# A helical minibinder against a Hymenobacter heavy metal sensor

The target was a periplasmic heavy metal sensor from Hymenobacter, possibly a single domain of it.

Target sequence: MKNFATILLLCSMCYVGSAQPAAPADGSRMTDRAKAMTRQMAEKLPLSEGQYVKVRQLNLRLLTETADVRKQFADDATALDEALANVQMRYEWDLATILRPRQMALYDQSKMSMTAVNLQ

Starting binder sequence: SNLSDRIRRALMRIVMRAIMKLIVALMYVKSQEEAHGATEESRAAKATLETLIDILLGILARLAQ

This is the structural model for those sequences.
């Protein structure tokens, strides 16, 4: 399909706007939370060892970016909601590149309770 | 930020999410064909998904302007 390259470019353009990689600002605490989140995902969604490592790294980024966004927009609920939506969109796109289609479908079915509650 | 800009960006996110779901569905149909062989139904499903993706990519490009 000729449009996959366009899709990847659009995803990359969204990424470039967020140039700073997620540094673990609270290193061991965020790493422990990412490990726990990944373990909980793996209980519901079988992951290969290669997928597990990539998903854990992605989960660490998600937790770090969420914390940064909450600090940056603490006084602007509208900007906070938009920033959180952007973080979630980037996370799900990257997750879709790691998971197989059936795994991604299972993620979508369960994400409402896993993502919304655990990120607050 | 400007209300119309926030609405445009929200629509872009909605369209991007729809495209992602269609791509996942397309990949699923392709994986099923690889395992079990293509059928008239699976070929029609792929064509429909590809058409919808093309339409949404066009909408996304217009929203990005």
């Amino acid at each position: 399909m000729k449009n996959f390259a366009t899709i990847l470019l659009l995803c990359s353009m969204c990424y470039v706007g967020s140039a700073q990689p997620a540094a673990p600002a609270d290193g061991s605490r965020m790493t422990d939370r990412a490990k726990a989140m990944t373990r909980q995902m793996a209980e519901k969604l079988p992951l290969s060892e290669g997928q597990y490592v990539k998903v854990r790294q992605l989960n660490l980024r998600l937790l770090t970016e969420t914390a940064d966004v909450r600090k940056q927009f603490a006084d602007d609920a509208t900007a906070l909601d938009e920033a959180l939506a952007n973080v979630q969109m980037r996370y799900e796109w990257d997750l879709a590149t790691i998971l197989r289609p059936r795994q991604m479908a299972l993620y979508d079915q369960s994400k409402m309770s896993m993502t919304a509650v655990n990120l607050q | 930020s400007n209300l119309s800009d926030r609405i445009r960006r929200a629509l872009m996110r909605i369209v991007m999410r729809a495209i992602m779901k269609l791509i996942v569905a397309l990949m699923y149909v392709k994986s099923q064909e690889e395992a079990h062989g293509a059928t008239e139904e699976s070929r029609a499903a792929k064509a429909t998904l590809e058409t919808l993706i093309d339409i949404l990519l066009g909408i996304l490009a217009r929203l990005a302007q």

The site was a mostly helical surface where the target's acidic E82 and E92 lay among nonpolar residues such as M89, W93, P101 and M104. The 65-residue binder laid its first helix along this surface, while its second helix met the target's N-terminal segment.

All structures and binding effects described here were computed, and none was measured. Each trial altered the best design so far and was compared with it, and changes were carried forward only where stated.

## Trial 1: R9S and L60V

R9S removed a first-helix arginine that formed a salt bridge with target E82, and L60V shortened a second-helix leucine resting on target L10. With both changes, the predictions suggested, the binder might well bind less avidly. The variant could not be placed reliably on the target. Loss of either contact could have been responsible.

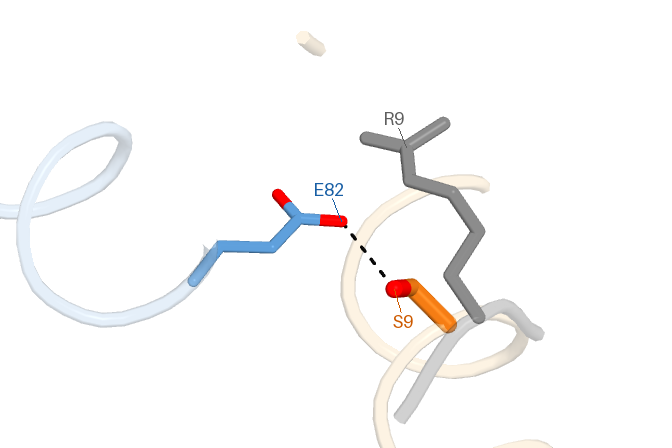
R9S beside target E82, with the old side chain in gray, the new one in orange and the target in blue. Only one of the repeated predictions is pictured each time, with dashes for its possible hydrogen bonds; some don't hold up in repeat predictions, and the text doesn't count them.

## Trial 2: E50W and L57S

On the second helix, E50W replaced a glutamate that grazed target M1, and L57S a leucine lying against target N3 and I7. Relative to the best design so far, the pair was predicted to bind worse. No dependable model of the complex emerged. Serine may have given up a nonpolar contact, or tryptophan may have been hard to accommodate.

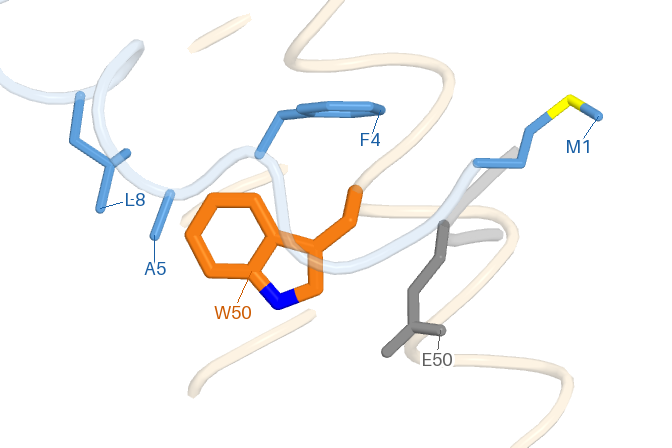
E50W with target M1, F4, A5 and L8.

## Trial 3: R13F and E50D

R13F replaced a first-helix arginine that paired with target E82, touched A85 and hydrogen-bonded to N86, while E50D shortened the peripheral glutamate. So altered, the binder was expected to bind far less strongly. Its position became uncertain. Phenylalanine can make neither polar interaction, a plausible cause, although E50D may have contributed.

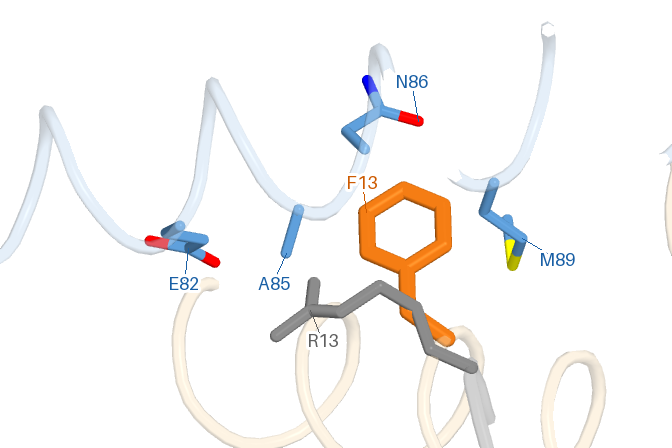
R13F with target E82, A85, N86 and M89.

## Trial 4: L60W

L60W put tryptophan in place of the leucine that touched target L10. For predicted binding, the change was strongly detrimental. The model settled on no clear arrangement, perhaps because the rigid indole ring was too large for a place that suited leucine.

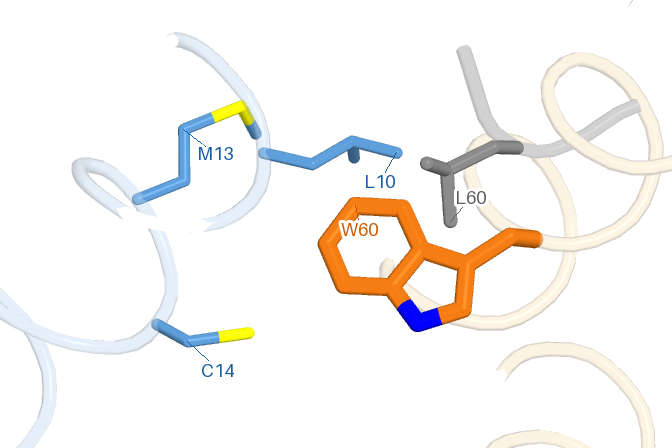
L60W with target L10, M13 and C14.

## Trial 5: M27R and S31E

Late in the first helix, M27R replaced a methionine touching target P101, and S31E a serine with no lasting target contact. Computationally, the variant bound far more favorably than the best design so far, and both changes were kept.

Binder R27 hydrogen-bonded to the backbone of target A96, binder E31 formed a salt bridge with R100 in a target loop, and both lay against target P101. These side chains probably secured this end of the helix, using their carbon stems for packing and their charged tips for polar bonds. Neither was tried alone.

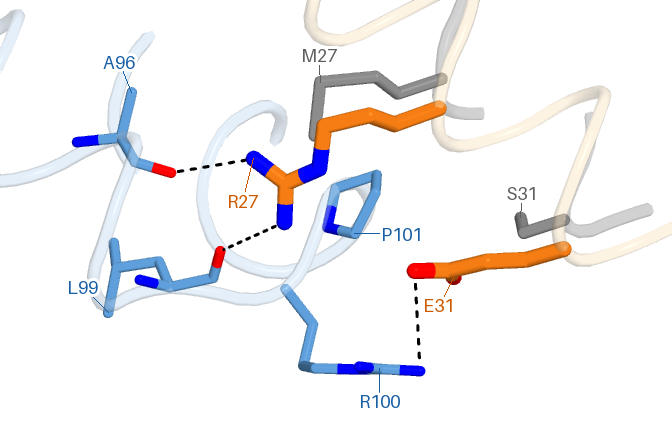
M27R and S31E with target A96, L99, R100 and P101.

## Trial 6: M16V

M16V shortened a methionine midway along the first helix that touched target C14 and M89. The predicted consequence for complex formation was a large loss. No reliable binding geometry remained. Valine, short and branched near the backbone, probably lacked the necessary reach, and it is also less suited to helices.

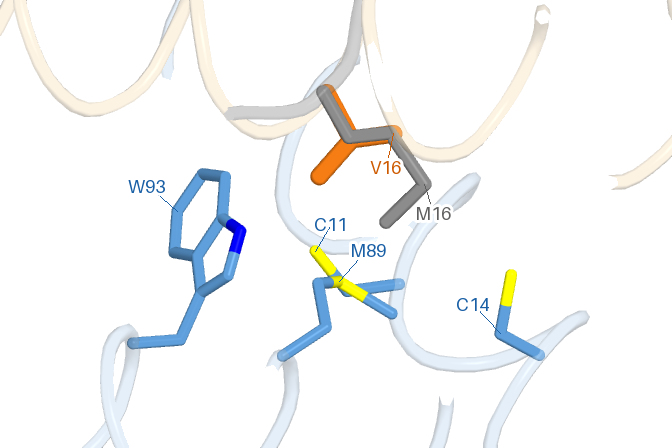
M16V laid onto the earlier design's pose, with target C11, C14, M89 and W93.

## Trial 7: R6E and L60F

R6E reversed the charge of a first-helix residue resting on target T78, and L60F enlarged the leucine against target L10. With these changes, the modelled binder appeared to bind less avidly.

Binder E6 only brushed target T78 and E82, binder F60 met target M13 instead of L10, and binder L57 lost target I7. Repulsion from target E82 or displacement of the second helix could explain the result.

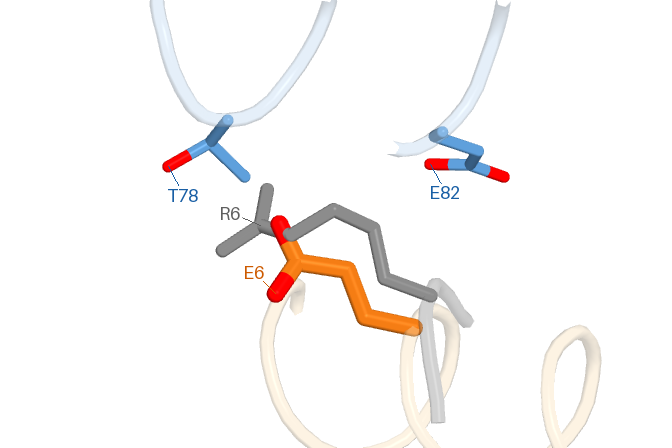
R6E with target T78 and E82.

## Trial 8: M20L

M20L replaced a central first-helix methionine that lay against target E92, W93 and A96. Relative to the best design so far, it was predicted to bind better and was kept.

Leucine retained target E92 and W93 but not A96, so added contacts did not explain the gain. Leucine favors helices and has less flexibility to lose on binding, which may have helped.

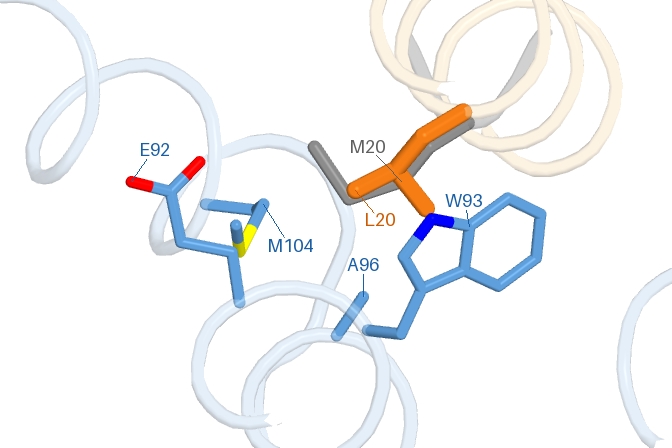
M20L with target E92, W93, A96 and M104.

## Trial 9: M16F and L26Q

M16F replaced the methionine now touching target M89, and L26Q a first-helix leucine with no persistent target contact. Altered this way, the binder was expected to bind less strongly.

The ring nevertheless reached target L10, C11, C14, M89 and W93, and binder D54 gained a salt bridge with target K2. These extra contacts left the decline unexplained. The ring may have fitted awkwardly, or glutamine may have disturbed the binder's own packing.

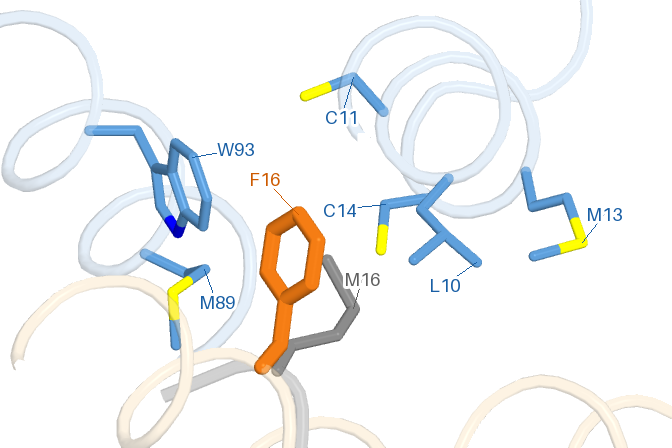
M16F with target L10, C11, M13, C14, M89 and W93.

## Trial 10: R6Q

R6Q exchanged the arginine on target T78 for uncharged glutamine. For computed binding, the change was roughly neutral, and arginine stayed. Glutamine scarcely reached target T78, suggesting that this edge contact contributed little.

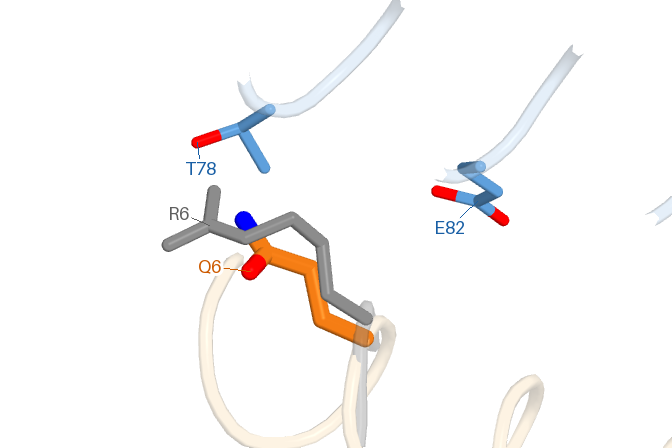
R6Q with target T78 and E82.

## Trial 11: R27K and E50S

R27K replaced the arginine bonded to the backbone of target A96, and E50S a glutamate without a regular target partner. Computationally, the variant bound comparably to the best design so far, and it was not adopted.

Lysine only skimmed target A96 and P101, and serine found no stable contact. The hydrogen bond therefore seemed dispensable, unless E50S offset its loss.

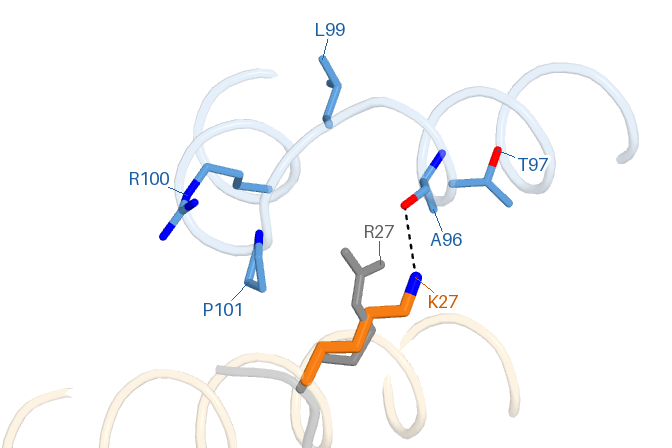
R27K with target A96, T97, L99, R100 and P101.

## Trial 12: V24A

V24A trimmed a first-helix valine seated against target P101 and M104. For complex formation, the computed result was a large loss. The binder could no longer be positioned with confidence. Valine's two methyl groups probably filled a nonpolar space that alanine left open.

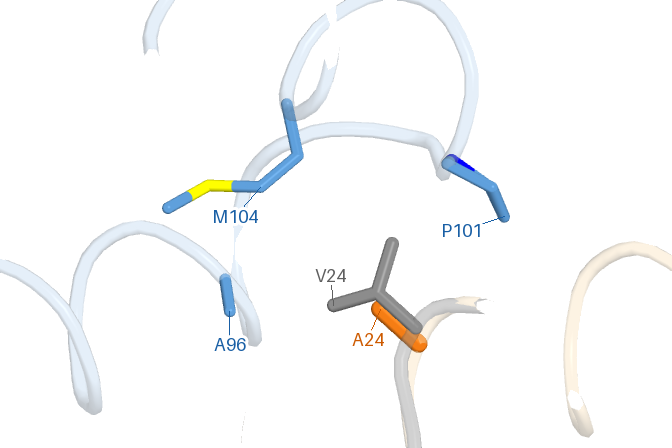
V24A laid onto the earlier design's pose, with target A96, P101 and M104.

## Trial 13: L20A

L20A cut back the leucine touching target E92 and W93. With this change, the binder was predicted to bind far less avidly. No trustworthy pose was found. Methionine and leucine had both reached target W93, so the position apparently needed more nonpolar bulk than alanine offered.

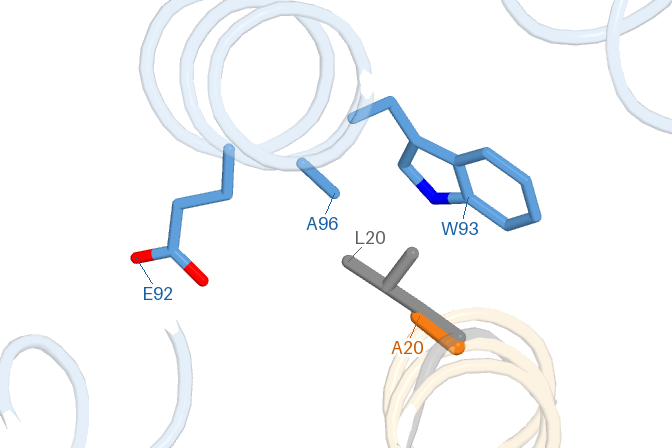
L20A laid onto the earlier design's pose, with target E92, W93 and A96.

## Trial 14: R17M

R17M replaced a first-helix arginine that touched target M89 and formed a salt bridge with E92, close to the target's positive K111. Relative to the best design so far, it was predicted to bind better and was carried forward.

Methionine lay against target M89 and E92, and binder R13 gained packing against target N86 and M89. Relieving charge repulsion while keeping a long side chain probably outweighed the lost salt bridge.

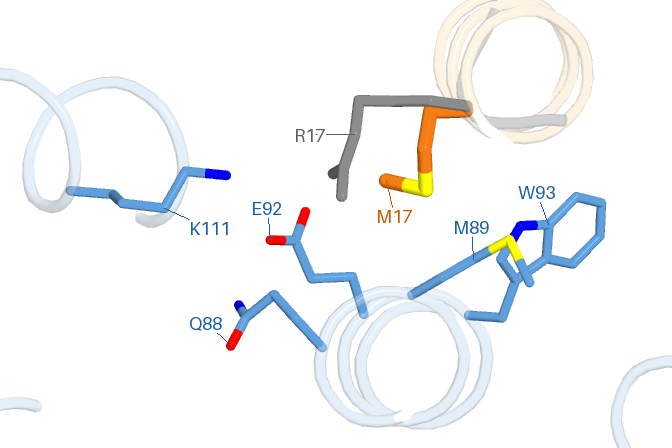
R17M with target Q88, M89, E92, W93 and K111.

## Trial 15: S4E and M17S

S4E altered an early first-helix serine with no sustained target contact, and M17S replaced the methionine on target M89 and E92. So changed, the binder was expected to bind less strongly.

Binder E4 found no partner, and S17 hardly reached target M89. Binder R13 traded its new packing for a hydrogen bond to target N86, while binder M16 and L57 regained target C14 and I7, respectively. Serine was probably too short, although an effect of S4E could not be excluded.

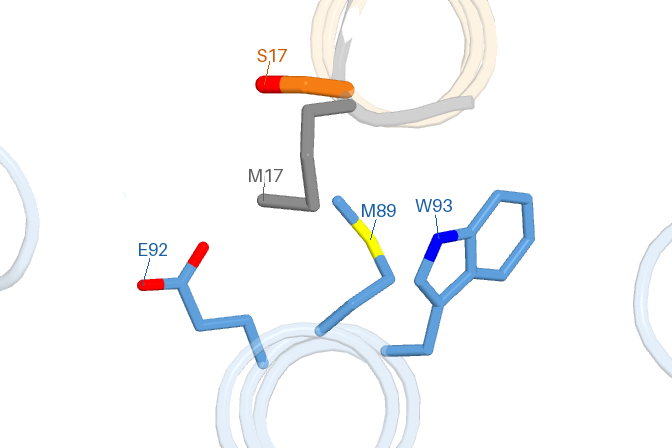
M17S with target M89, E92 and W93.

## Trial 16: R13M

R13M replaced the arginine that paired with target E82 and lay along A85, N86 and M89. For predicted binding, the change was detrimental.

Methionine kept only target A85 and M89. The lost salt bridge was a likely cause, consistent with the variant carrying R13F. The same substitution thus had opposite predicted effects one helical turn apart.

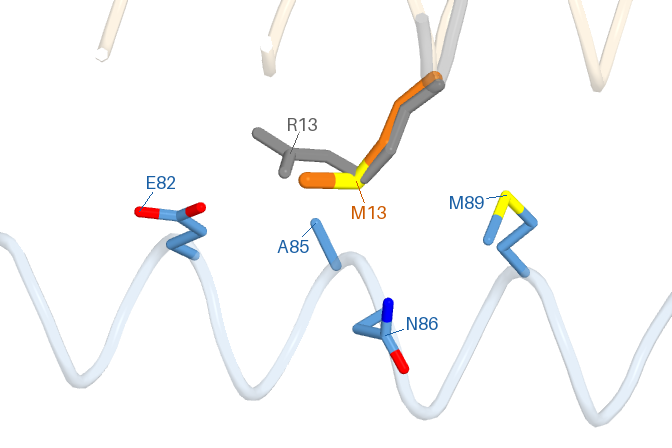
R13M with target E82, A85, N86 and M89.

## The final design and what the target favors

The best design overall carried R17M, M20L, M27R and S31E and was predicted to bind far better than the start. Its confidently modelled interface also included a salt bridge between binder K21 and target D108.

Final binder sequence: SNLSDRIRRALMRIVMMAILKLIVALRYVKEQEEAHGATEESRAAKATLETLIDILLGILARLAQ

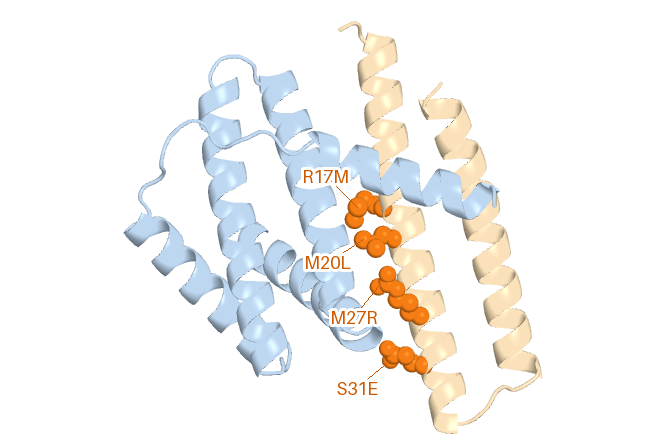
The final complex, with the target in pale blue, the binder in pale orange and side chains that differ from the start as orange spheres.

The predictions favored an interface carried by the binder's first helix, with a nonpolar center between charged ends. In the center, they preferred methionine at binder positions 16 and 17 against target M89, leucine at 20 against target W93, and valine at 24 against target P101 and M104. Binder I23 and Y28 added packing but were never varied.

At one end, they favored binder R13, and less certainly R9, facing target E82. At the other, they favored binder R27 and E31 together near target R100 and P101. Glutamine was tolerated at binder position 6, and apparently lysine at 27.

The predictions argued against shrinking binder positions 16, 20 or 24, removing the charge at 13, placing arginine at 17 near target K111, or putting tryptophan at 60. Paired changes also cast doubt on phenylalanine at 16, serine at 17, and other replacements for the second-helix leucines at 57 and 60.